# Nanobody edits against a Bacillus winged helix-turn-helix domain

A loop glutamate, contacted by both CDR2 and CDR3 of the starting nanobody, marked the site on the target, a winged helix-turn-helix domain-containing protein from the Bacillus cereus group. Nothing was measured in the laboratory: all structures and outcomes came from computational prediction.

Target sequence: RELHVDSDAYKVYVNKVEVPLTTKEFEILQLLLQNEKKVLTRENILEKIWGYEYAGDTRMIDTHMKNIRKKLDIPYIKTVKGIGYKIDE

Starting nanobody: QVQLVESGGGLVQAGDSLTLSCAASGRTRGLFTMGWFRQHPGKEREFVASIRLFSGSTYYADSVKGRFTISRDDVKNMVYLQMNSLKPEDTAVYYCAAAKTFNLDFEAEDVDYWGQGTQVTVSS

This is the structural model for those sequences.
């Protein structure tokens, strides 16, 4: 499962086929990949992608992650129960 | 928009060591993987080693495993290839490569940026 990320175009390819992501889905994926091996909490992801002022429900991160996993179907997006998400092989 | 500049090539004798360096500059934030390929005369570029820039995870071709070590210096945006126990069959032009692919085992066709190459010659 090859993953290619074009940050300038906001495009992602899996096995050379474009997978359409929303802007927020792309930004979350990029954040996780740039922090490989580190657990990012739901709060970390919310603050980084929506900003420190945003007072939304952190559980919406779970919805975004579900969509990302469904669209990409890659094995290295991990849930760390009670904490958050990470990229780990 | 990304430039890769190799250095450190040269002429050595079998059994010697040599360190190659690759300096990356420009818009490097979209890169996940860097590595080295080499090209023997009349042949296609072959994979040598790779490193994931954010984790330091590495991957090696079987022909160099145990002899070569890839490493990085994040502050200087440098990637190094330490080559020990060199053999005449290691003689090639060595190319630094950088990719937007997350995969460590990428192929030459998946490379987004190439350096100019540096010659390594190992005499018997």
């Amino acid at each position: 499962r090859e993953l290619h990320v074009d940050s300038d175009a906001y495009k992602v390819y899996v096995n050379k086929v474009e997978v359409p992501l929303t802007t927020k889905e792309f930004e979350i994926l990029q954040l996780l990949l740039q922090n490989e091996k580190k657990v990012l909490t739901r709060e970390n992801i919310l603050e980084k992608i929506w900003g420190y002022e945003y007072a939304g429900d952190t559980r919406m991160i779970d919805t975004h992650m579900k969509n990302i996993r469904k669209k990409l179907d890659i094995p290295y997006i991990k849930t760390v129960k009670g904490i958050g998400y990470k990229i780990d092989e | 928009q990304v430039q890769l500049v190799e250095s450190g090539g040269g002429l050595v004798q079998a059994g010697d060591s040599l360190t190659l360096s690759c300096a990356a500059s420009g818009r490097t934030r979209g890169l996940f993987t860097m590595g080295w390929f080499r090209q023997h005369p009349g042949k296609e570029r072959e994979f040598v080693a790779s490193i994931r820039l954010f984790s330091g995870s590495t991957y090696y071709a079987d022909s160099v495993k145990g002899r070569f070590t890839i490493s990085r210096d994040d502050v200087k945006n440098m990637v190094y290839l330490q080559m020990n126990s060199l053999k005449p069959e290691d003689t090639a032009v060595y190319y630094c490569a950088a990719a937007k692919t997350f995969n460590l085992d990428f192929e030459a066709e998946d490379v987004d940026y190439w350096g100019q190459g540096t010659q390594v010659t190992v005499s018997s």

Residues are numbered sequentially along each chain, without an antibody scheme. The glutamate, target E36, lay near helix residues L33 and Q34, and the site also included the strand from L3 to D6. Each mutant was built from, and compared with, the best nanobody so far, called the working design.

## 1. K100R+T101V+A108E

In CDR3, K100 formed a salt bridge with target D6, rested against H4 and shared a backbone hydrogen bond with V5. T101 hydrogen-bonded to the target's L3 backbone, and A108 had no consistent contact. The mutant matched the working design in silico and was not kept. R100 preserved the lysine's interactions, V101 traded the hydrogen bond for packing against target E2 and H4, and E108 stayed unengaged.

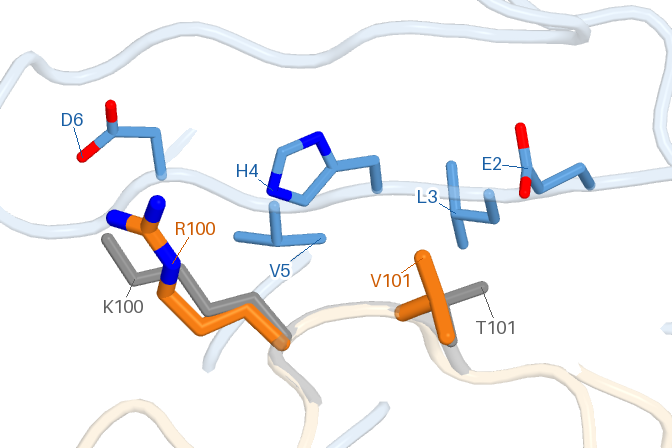
K100R and T101V beside target E2 to D6, with old side chains gray, new ones orange and target residues blue. Throughout, dashed lines are the polar contacts of just the one model drawn; only those that persist from model to model count as bonds in the text.

## 2. F32L

F32, in CDR1, lay against target V5 and L33. Leucine outperformed it in silico and was carried forward. It touched the same residues, so contacts alone did not explain the gain, although a smaller, flexible side chain may have fitted this hydrophobic patch more easily.

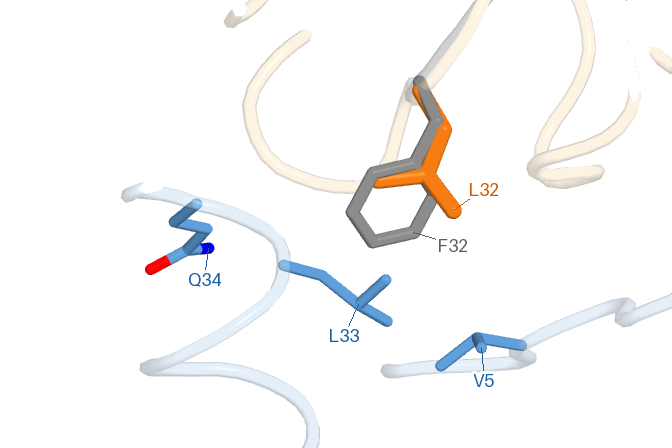
F32L with target V5, L33 and Q34.

## 3. F54Y

The ring of F54, in CDR2, rested on target Q34. This mutant performed on a par with the working design and was set aside. Tyrosine kept the contact, and its hydroxyl found no hydrogen-bond partner on the target.

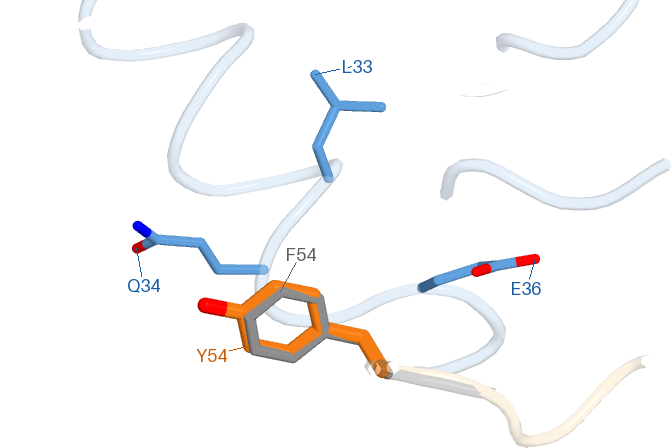
F54Y with target L33, Q34 and E36.

## 4. K100Y+T101H+D110H

K100 and T101 ran along the target strand, while D110, also in CDR3, paired with target K16 and sat near the like-charged E2. The mutant underperformed by a wide margin, with no reliably predicted complex. Removing the salt bridges to target D6 and K16 may have contributed, but no single edit could be blamed.

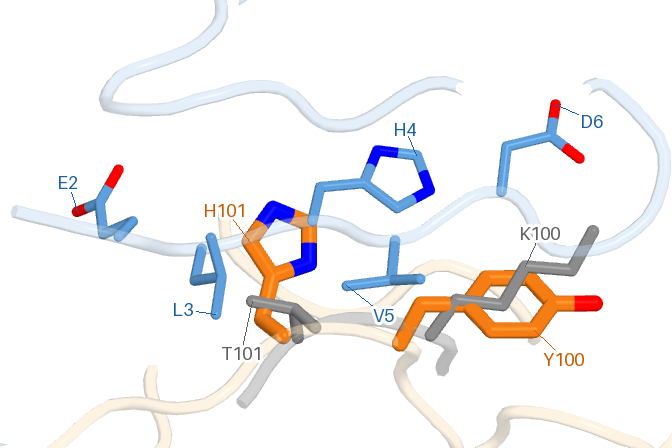
K100Y and T101H with target E2 to D6.

## 5. F102W

F102, in CDR3, nestled among target L3, L33, E36, Y76 and I87 and shared a backbone hydrogen bond with L3. Tryptophan underperformed in silico and was dropped. The larger ring retained all these contacts, leaving the loss unexplained.

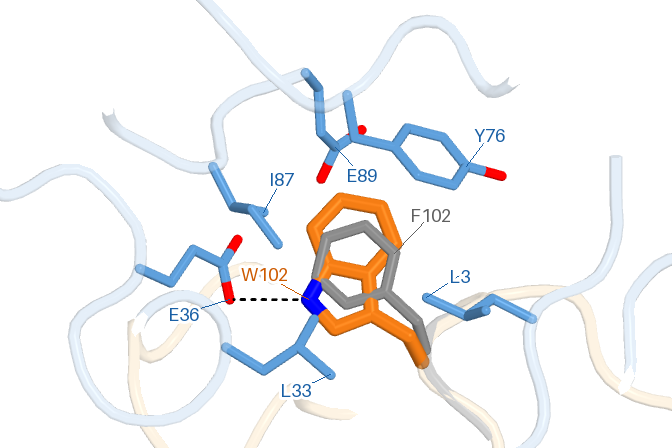
F102W among target L3, L33, E36, Y76, I87 and E89.

## 6. N103Y

N103, in CDR3, hydrogen-bonded to the backbone of target R1 and L3 and leaned on E2. The tyrosine mutant underperformed the working design. Only the E2 contact survived, suggesting that a compact amide served the exposed backbone better than a bulky ring.

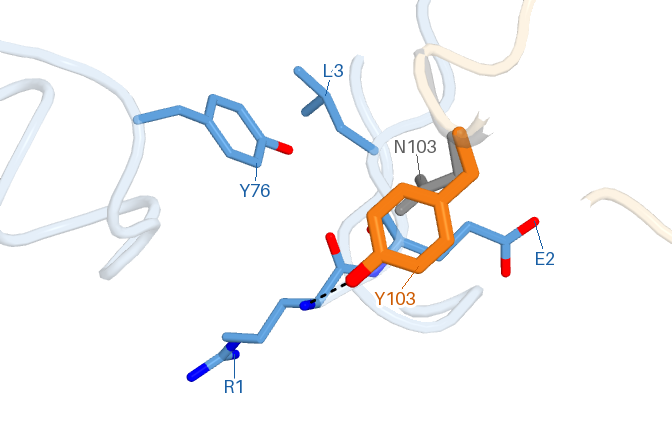
N103Y with target R1, E2, L3 and Y76.

## 7. T101I

Binder T101 supplied a hydrogen bond to the target's L3 backbone. The isoleucine mutant outperformed in silico and became the working design. I101 gave up that bond and settled against target E2. Nonpolar packing on the glutamate's carbon chain may have been worth more, although the similar valine had brought no net gain alongside other edits in mutant 1.

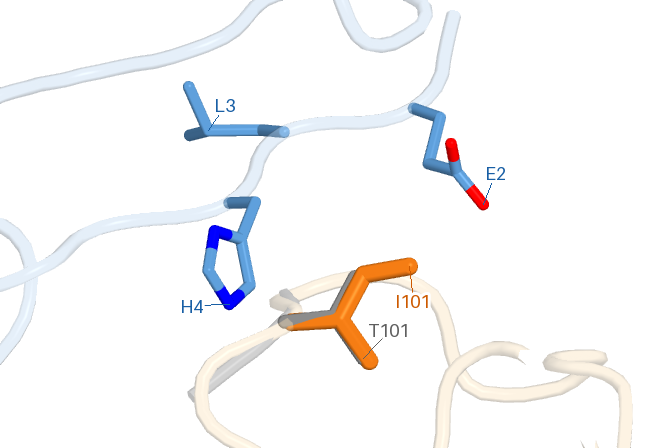
T101I with target E2, L3 and H4.

## 8. F54Y+F102W+E107S

F54 touched target Q34, F102 occupied its pocket, now also reaching target E89, and E107 in CDR3 had no lasting contact. Together the edits outperformed the working design, and all were carried forward. W102 gained a hydrogen bond to target E36 and touched D88 instead of I87. Y54 stayed on Q34, S107 remained unengaged, and binder L32 lost target L33.

Earlier, F54Y alone had been neutral and F102W alone unfavorable. The tryptophan's new bond may have depended on its surroundings, which now included I101, but the gain could not be assigned to one edit.

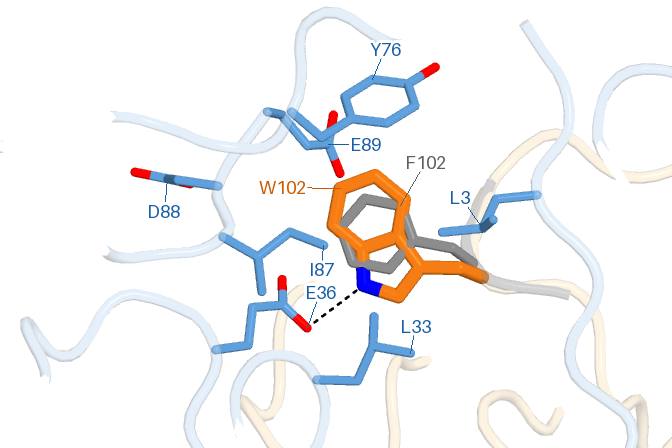
F102W with target L3, L33, E36, Y76, I87, D88 and E89.

## 9. R27D

R27, in CDR1, formed a salt bridge with target D8. In silico, aspartate underperformed. It placed a negative charge beside D8, probably turning attraction into repulsion. Elsewhere, I101 lost a contact with target H4 and W102 regained I87.

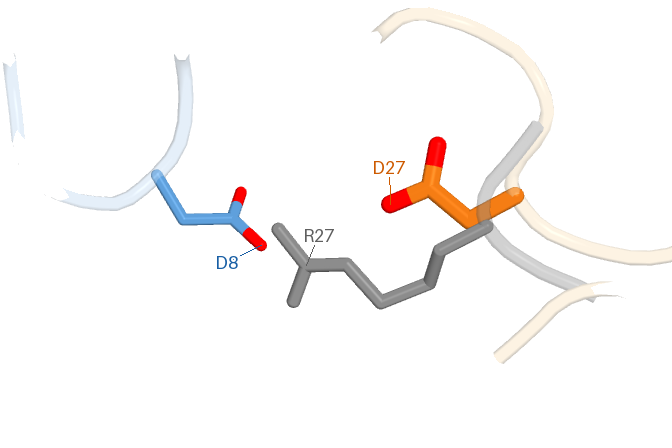
R27D with target D8.

## 10. R52L

R52, in CDR2, lay along target E36 and formed salt bridges with both E36 and E89. The mutant underperformed severely, and its placement on the target became uncertain. Leucine cannot pair with carboxylates, so it likely left this acidic patch without a countercharge.

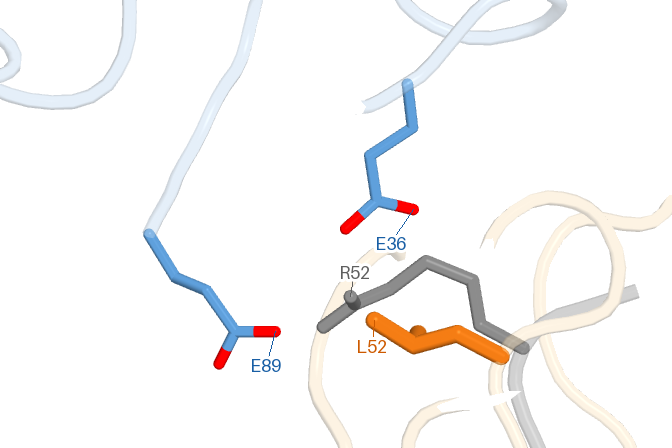
R52L with target E36 and E89.

## 11. Y54S

Binder Y54 covered target Q34. Serine underperformed it in silico. S54 still touched Q34 and added a hydrogen bond to target E36, but W102 lost its own E36 bond and its E89 contact while regaining I87. An aromatic ring here may have helped position the tryptophan.

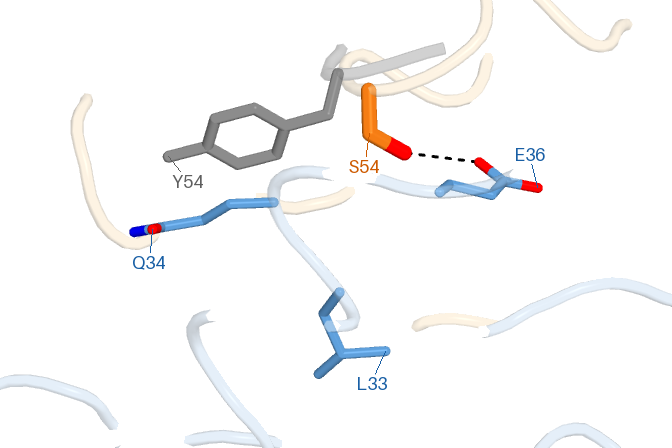
Y54S with target L33, Q34 and E36.

## 12. R52L+I101Q+W102Y

R52 bridged target E36 and E89, I101 lay against E2 and H4, and W102 filled the pocket beside E36. This combination greatly underperformed and yielded no dependable pose. R52L had done the same alone, so little could be inferred about the other edits.

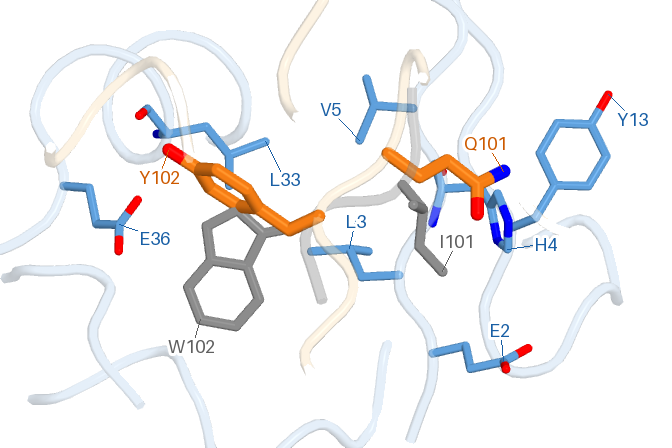
W102Y and I101Q, laid onto the earlier design's pose, with target E2 to V5, Y13, L33 and E36.

## 13. L104R

L104, in CDR3, only grazed target E89. The arginine mutant underperformed heavily in silico. R104 formed a salt bridge with E89, but R52 no longer packed against target E36, and N103 lost its bonds to the target's R1 and L3 backbone. The new pair apparently came at the cost of more valuable interactions.

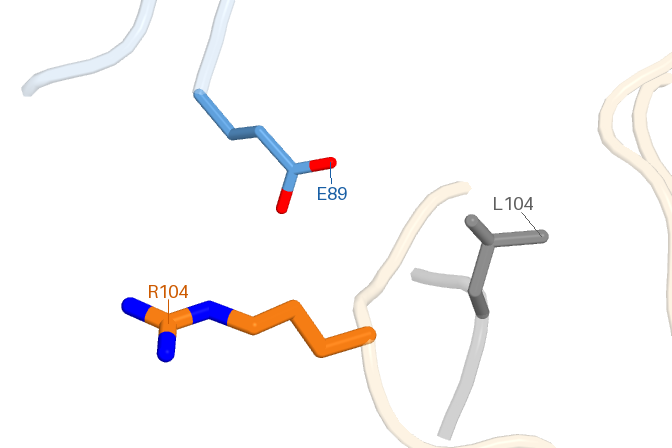
L104R with target E89.

## 14. W102N

W102 touched target L3, L33, E36, Y76, D88 and E89, with hydrogen bonds to E36 and the L3 backbone. Asparagine underperformed drastically, and no credible binding mode was predicted. A small polar side chain probably left the partly hydrophobic pocket unfilled.

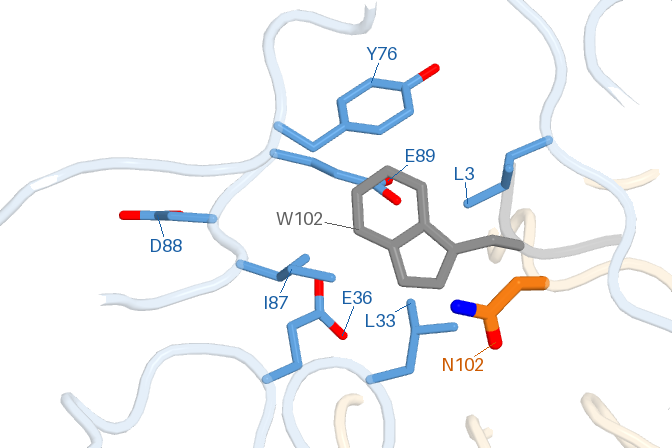
W102N with target L3, L33, E36, Y76, I87, D88 and E89.

## 15. Y54H+S57D+K100Y

Y54 rested on target Q34, S57 in CDR2 brushed E36 and K37, and K100 engaged D6 and the V5 backbone. The mutant underperformed the working design. H54 touched target Q34 and E36, while D57 paired with K37 but approached the acidic D88 and E89. Y100 kept the backbone bond and lost the salt bridge. Either charge change could have contributed.

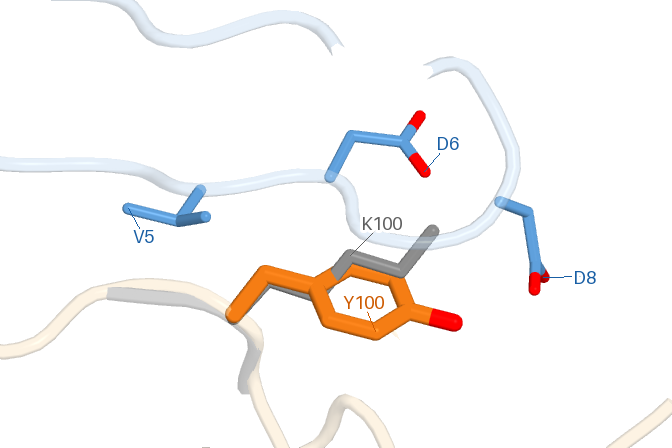
K100Y with target V5, D6 and D8.

## 16. L32F+Y54F+W102F

L32 touched target V5, Y54 lay on Q34, and W102 hydrogen-bonded to E36 from the pocket. With the starting phenylalanines restored, the mutant underperformed by a large margin. F32 regained target L33 and F54 kept Q34. F102 recovered I87 but lost D88, E89 and the E36 bond, and N103 lost a hydrogen bond to target Y76. These polar losses may have mattered, though the edits were not separated.

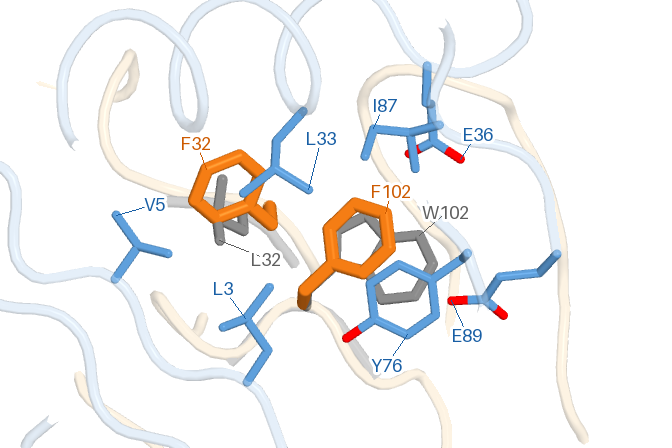
W102F and L32F with target L3, V5, L33, E36, Y76, I87 and E89.

## Final design and target preferences

Mutant 8, carrying F32L+F54Y+T101I+F102W+E107S overall, was the best design. It far outperformed the starting nanobody in silico, with a confidently predicted interface.

Final nanobody: QVQLVESGGGLVQAGDSLTLSCAASGRTRGLLTMGWFRQHPGKEREFVASIRLYSGSTYYADSVKGRFTISRDDVKNMVYLQMNSLKPEDTAVYYCAAAKIWNLDFSAEDVDYWGQGTQVTVSS

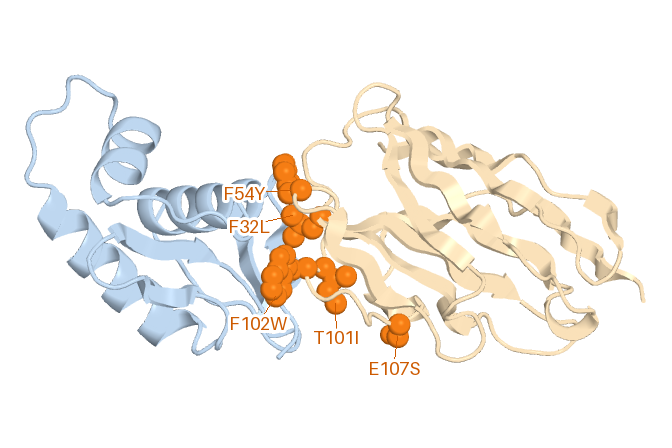
The final complex, with the target pale blue, the binder pale orange and side chains that differ from the start as orange spheres.

The predictions favored arginine at binder position 52, against target E36 and E89, and a large aromatic at 102, in the pocket lined by target L3, L33 and Y76. Tryptophan there was favored only in combination with other edits. Along the target strand, the preferred designs kept backbone hydrogen bonds from positions 100 and 102, with isoleucine at 101 and asparagine at 103. Leucine at 32 suited target V5, phenylalanine or tyrosine at 54 suited Q34, and arginine at 27 suited D8. Binder K100 and D110 paired with target D6 and K16, although neither was tested alone.

The predictions disfavored removing the charge at 52, reversing it at 27, small polar residues at 54 or 102, tyrosine at 103 and arginine at 104. New salt bridges did not compensate when established contacts were lost.